Interviewer: The target is the sulfur transfer protein SirA from Pasteurella: MNYFLDLTPFTCPLPLLMSQKALKQLNQTETLTLILNNRSTIDEIKLLCQQQNYQFLNIKQINRCAYQLTIQK

The starting minibinder is: SELVRFLLKIQDKEDNMDEVVEYMKKNLPKRMAEEVKRILEQLLRNPDRIVLYKDGEPVPQEDEPERYKKFLREAIKVVEEKEEELQ

Predicted complex (target, then binder):
Amino acid sequence: MNYFLDLTPFTCPLPLLMSQKALKQLNQTETLTLILNNRSTIDEIKLLCQQQNYQFLNIKQINRCAYQLTIQK
Amino acid sequence: SELVRFLLKIQDKEDNMDEVVEYMKKNLPKRMAEEVKRILEQLLRNPDRIVLYKDGEPVPQEDEPERYKKFLREAIKVVEEKEEELQ
Repeated sequence: MNYFLDLTPFTCPLPLLMSQKALKQLNQTETLTLILNNRSTIDEIKLLCQQQNYQFLNIKQINRCAYQLTIQK
Repeated sequence: SELVRFLLKIQDKEDNMDEVVEYMKKNLPKRMAEEVKRILEQLLRNPDRIVLYKDGEPVPQEDEPERYKKFLREAIKVVEEKEEELQ
């Protein structure tokens, strides 16, 4: 299953904490797609994935201000 | 940052409030208490922004949102109690 969460309305550190909560809710092998507009949050999410052994599958810029991240639990 | 690491740690433990309380009593410095409380309050006021969708349909959240709100309220109480102890 693939889930979606748009975090663009929020400022640091809310996007990171909301990402952590969302990833905890997933079952093994499920994926989460995140939309972010802050590069420092992306770096923090990569670190979270490394620490929790989540797979950081993909990142792409979808417009001037927004990034799409894909993470698998 | 020390603040972010603290918040990530207590949220990781949210299913076990005894562990959350123990961790907060040992690890929350007085200088961070006000900011931790403010962030927890922000999370509590925006629970509907953590909506997961599968193929355009929202994932059922009947038990999870209420359990998360309870964690947030209890963690806020621990911060308030610690602030009183440190006066």

Designer: Every structure and outcome here is computed, a prediction about the interface rather than a measurement.

Interviewer: The first variant pairs E14R with I39F. Binder E14 forms salt bridges with target K21 and K24, and I39 rests on target P13.

Designer: It ranks far worse. F39 still meets P13, but R14 hardly reaches either lysine. Putting a positive charge beside them is the likely cost, though the mutations aren't separated.

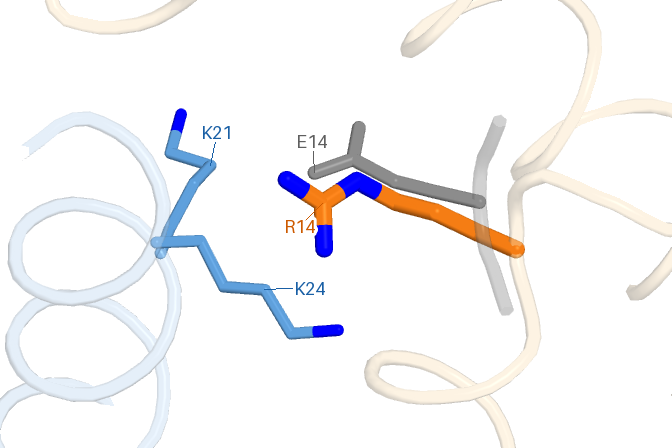
E14R beside target K21 and K24, with the old side chain gray, the new orange and target residues blue. Dashes in these pictures mark polar contacts in a single prediction; the text follows the consensus of the predictions, so the two can differ.

Interviewer: What about L8F and Y68H? L8 nestles against target L16, L17 and Q20, and Y68 against target K21.

Designer: Far worse than the start. H68 keeps K21, while F8 trades L17 for target L48. The ring may fit this patch less well than leucine.

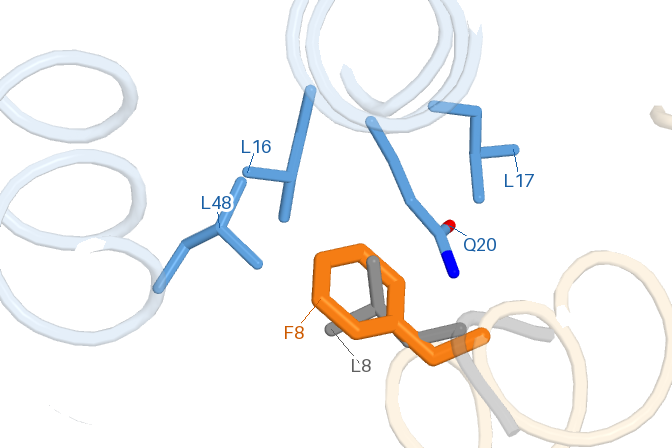
L8F with target L16, L17, Q20 and L48.

Interviewer: Next come E14R, R49H and E64M. E14 pairs with the target lysines, R49 touches target F10, and E64 meets target Q25 and salt-bridges K21.

Designer: This ranks far worse. H49 touches F10 and target M18, but M64 disengages and R14 sits near the like-charged K24. Losing both acidic partners of K21 probably hurts.

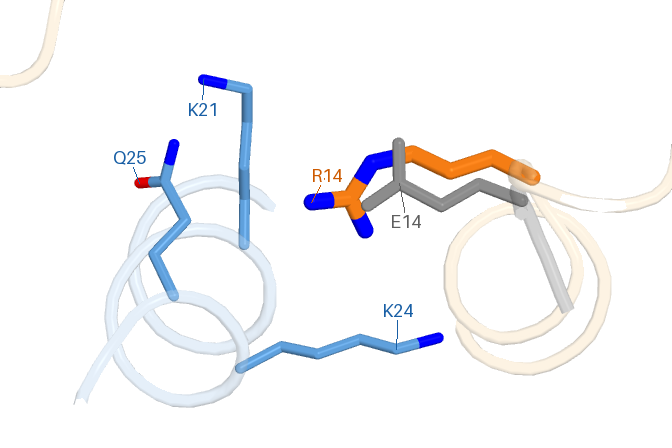
E14R with target K21, K24 and Q25.

Interviewer: And Q11L with I39L? Q11 hydrogen-bonds to target Q20, K24 and the L17 backbone, while I39 contacts target P13.

Designer: The pair ranks worse. L39 keeps P13, but L11 only leans on L17, and E14 loses its salt bridge to K24. Leucine may unsettle the neighboring polar contacts.

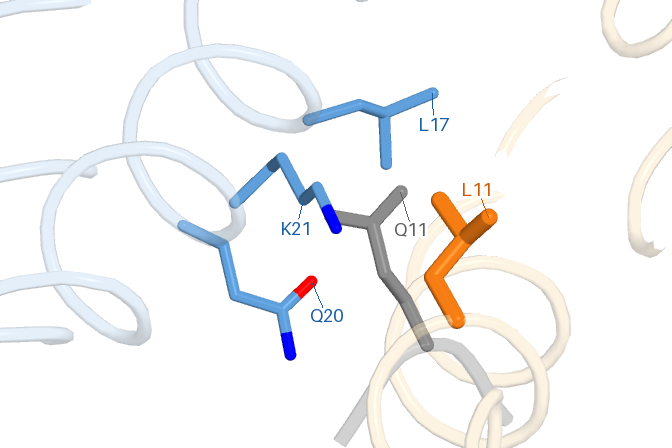
Q11L with target L17, Q20 and K21.

Interviewer: Consider L8R, E14F and Y53N. L8 lies on target L16 and L17, E14 holds the lysines, and Y53 bonds backbone to backbone with target F4.

Designer: It ranks far worse, and the prediction can't place the binder reliably. New contacts are unknown, but a charge among leucines and the loss of an acid are plausible liabilities.

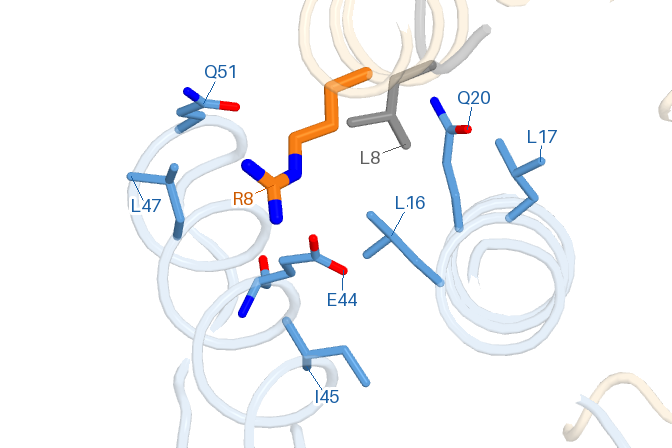
L8R laid onto the earlier pose, with target residues including L16, L17 and Q20.

Interviewer: How do Q11M, L43Y and E64Y fare? Q11 has its hydrogen bonds, L43 covers target L14, L17 and M18, and E64 pairs with target K21.

Designer: Together they rank far worse. Y43 keeps those neighbors, M11 retains only L17, and Y64 hydrogen-bonds to target Q25 without the salt bridge. Lost charge pairing or a bulky, polar ring at 43 could be responsible.

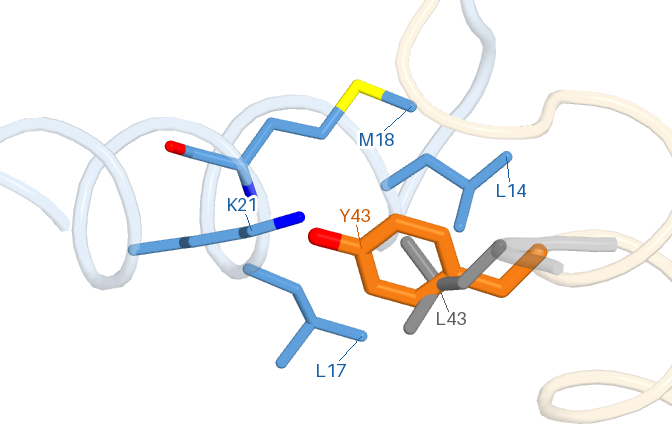
L43Y with target L14, L17, M18 and K21.

Interviewer: Take K13P, L52M and E64K. K13 grazes target K24, L52 touches target Y3, and E64 pairs with target K21.

Designer: The ranking is far worse. M52 adds target A22, but P13 and K64 make no lasting contact, and E14 lets go of K21. Charge reversal, or proline distorting the end of the binder's first helix, may be why.

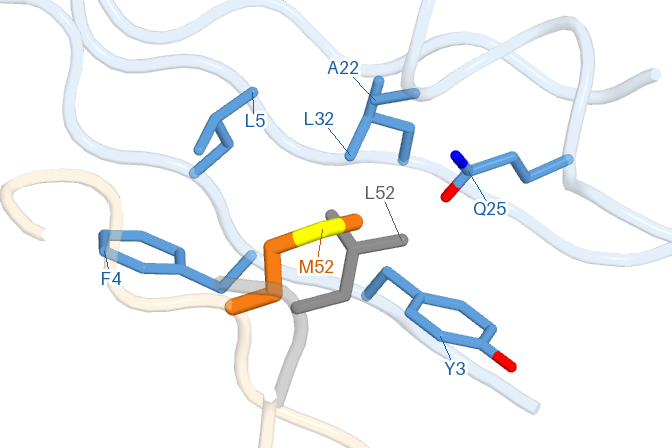
L52M with target residues including Y3, L5 and A22.

Interviewer: What of I50M and Y68R? I50 sits on target M18, and Y68 on target K21.

Designer: They rank about level with the start, which remains the running best. M50 shifts to target L5 and A22. R68 still lies along K21 despite their like charges, so tyrosine seems dispensable there.

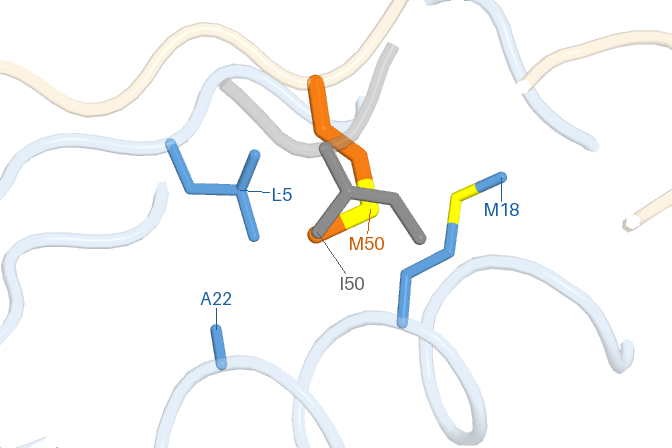
I50M with target L5, M18 and A22.

Interviewer: Now Q11M, N46Q and I50V. Q11 hydrogen-bonds around target Q20, N46 touches target F10, and I50 touches target M18.

Designer: This variant ranks worse. Q46 and V50 both reach more of the hydrophobic surface, but M11 contacts only target L17, and E14 loses its salt bridges. That loss may outweigh the added packing.

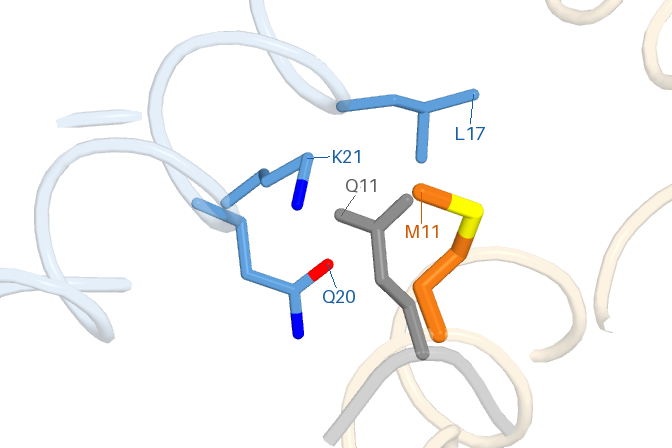
Q11M with target L17, Q20 and K21.

Interviewer: Then K37R, R49F and P65R? R49 touches target F10, while K37 and P65 have no stable target contact.

Designer: It ranks better and becomes the running best, so all three carry forward. F49 settles against target L5, M18 and K21, and neither new arginine engages. A nonpolar ring plausibly suits this mostly greasy patch, though the other mutations could contribute indirectly.

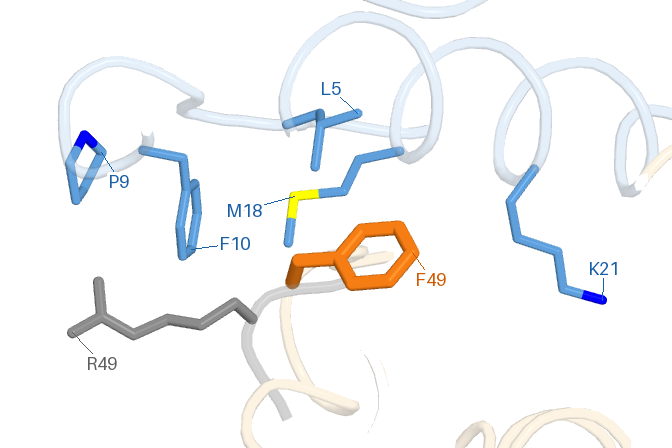
R49F with target L5, P9, F10, M18 and K21.

Interviewer: On that background, what about I50M with V79A? I50 now meets target Y3, K21 and A22, and V79 is off the interface.

Designer: The ranking is essentially unchanged, so neither is kept. M50 only brushes K21 and target Q25, and A79 stays clear. The backbone bond to target F4 moves from binder V51 to Y53, suggesting the loop can rearrange at little cost.

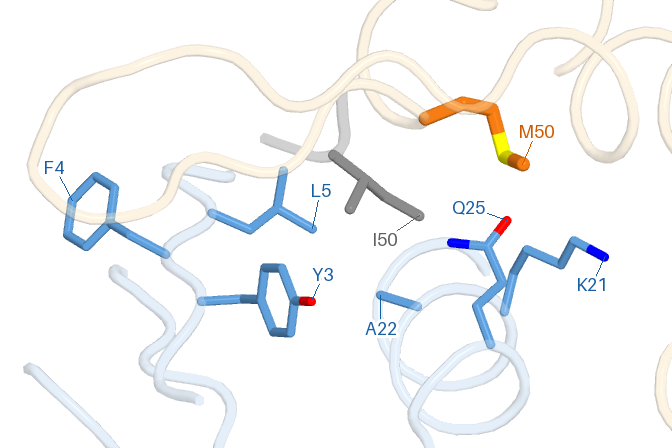
I50M with target residues including Y3, K21, A22 and Q25.

Interviewer: And I50M with P47A? I50 has those same neighbors, and P47 has no stable target contact.

Designer: That ranks better, giving a new running best with both. M50 lies on target M18 and K21, F49 moves to target F10, and Y53 bonds to the target F4 backbone. A47 stays off the target. Since I50M was neutral in other pairings, removing proline may let this segment settle, but P47A isn't tested alone.

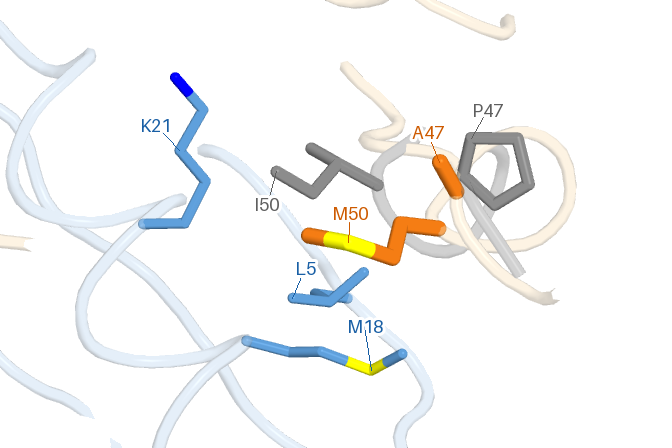
I50M and P47A, the old binder laid onto the new pose, with target L5, M18 and K21.

Interviewer: What happens with Q11G and K82R? Q11 still hydrogen-bonds to target L17, Q20 and K24, and K82 is off the interface.

Designer: It ranks about the same, and neither is kept. G11 scarcely meets Q20 and K24, and R82 stays away. Glutamine's hydrogen bonds appear optional here, so their loss may not explain the earlier leucine and methionine results.

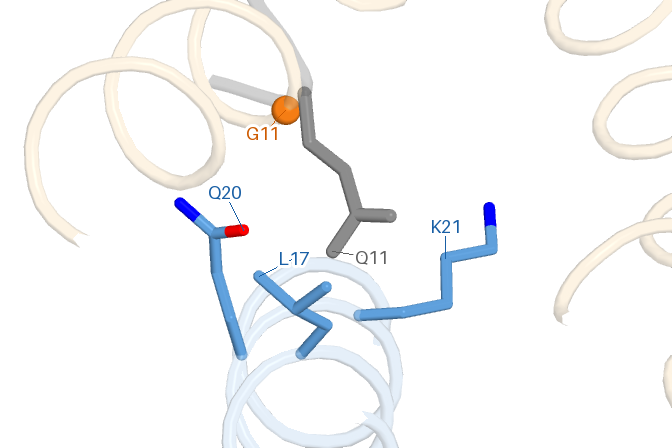
Q11G with target L17, Q20 and K21.

Interviewer: How about Q42M and V78A? Q42 rests on target L14, and V78 has no stable contact.

Designer: There is no real change in rank, so the running best stands. M42 keeps L14 and A78 stays clear. Either long side chain seems able to cover that leucine.

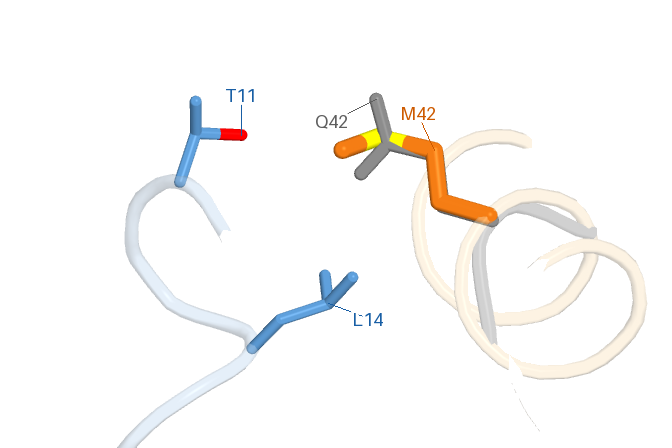
Q42M with target T11 and L14.

Interviewer: Suppose Q11G and Q42M come together, replacing the hydrogen bonder near target Q20 and the contact with target L14.

Designer: They rank on a par with the running best and aren't adopted. G11 makes only glancing contact, and M42 holds L14. Both positions apparently have some latitude.

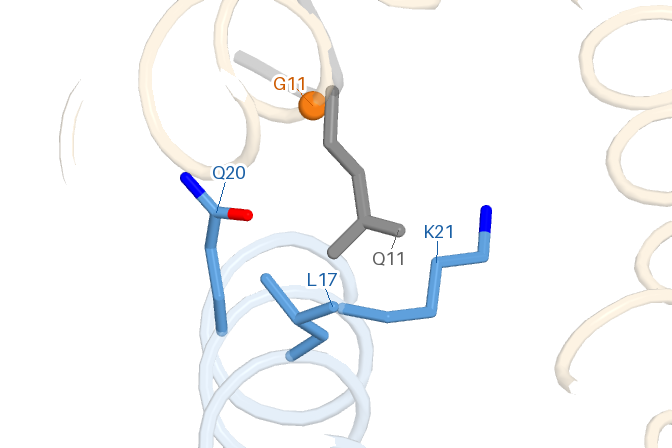
Q11G with target L17, Q20 and K21.

Interviewer: Next are L7A, Y53F and E64Y. L7 touches target L17, Y53 lies against and backbone-bonds to target F4, and E64 salt-bridges target K21.

Designer: The combination ranks worse. F53 preserves the F4 contacts and A7 still reaches L17, while Y64 replaces the salt bridge with a hydrogen bond. The missing charge and smaller side chain at 7 are the likelier causes.

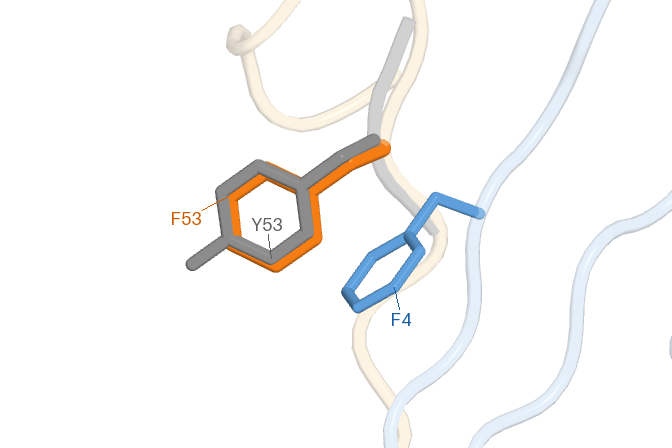
Y53F with target F4.

Interviewer: What about V51A and L52V? V51 skims target F4 and L5, and L52 sits on L5.

Designer: Worse than the running best. A51 remains marginal, V52 turns to target Y3, and F49 loses target F10. Shorter side chains may seat this loop less well.

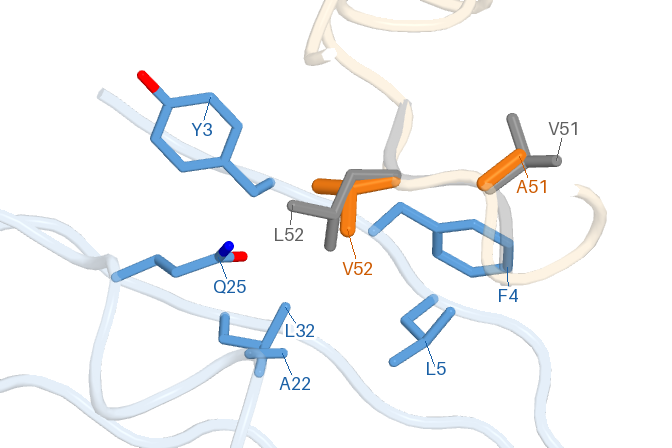
L52V and V51A with target residues including Y3, F4 and L5.

Interviewer: And L7G with L43F? L7 contacts target L17, and L43 covers target L14, L17 and M18.

Designer: This ranks worse. F43 keeps those neighbors, but G7 nearly loses L17, and E14 parts from target K21. Glycine may weaken the helix, or the ring may nudge the binder aside.

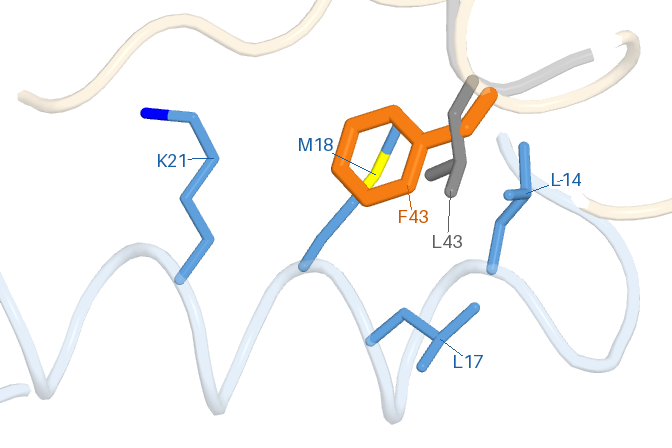
L43F with target L14, L17, M18 and K21.

Interviewer: Which design comes out on top?

Designer: The one carrying K37R, P47A, R49F, I50M and P65R, which ranks better than the start and has a confidently predicted interface: SELVRFLLKIQDKEDNMDEVVEYMKKNLPKRMAEEVRRILEQLLRNADFMVLYKDGEPVPQEDERERYKKFLREAIKVVEEKEEELQ

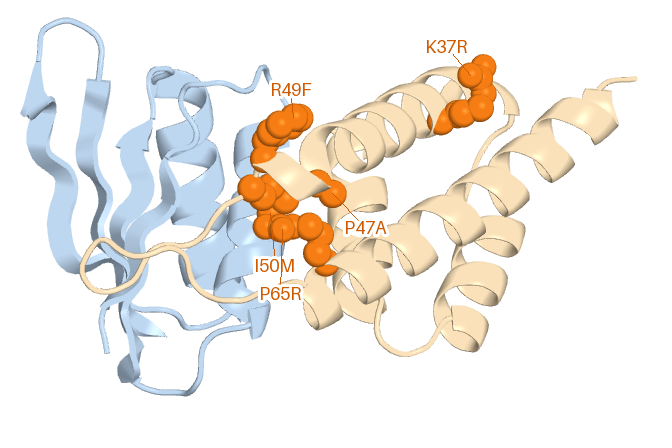
The final complex, target pale blue and binder pale orange, with side chains that differ from the start as orange spheres.

Interviewer: What does this target want from a binder?

Designer: The predictions favor leucines at binder positions 7, 8 and 43 against target L14, L16, L17 and M18, with isoleucine at 39 on target P13. They favor glutamates at 14 and 64 facing target K21, with E14 also reaching K24. Nonpolar F49, M50 and L52 cover target F10, M18 and L5, while the backbone at 53 pairs with target F4. Position 42 accepts methionine, and 11 accepts glycine.

Mutations come in groups, so individual blame is uncertain. Still, the predictions argue against removing or reversing either acid, putting rings at 8, 39 or 43, shrinking 7 or 52, and placing leucine or methionine at 11.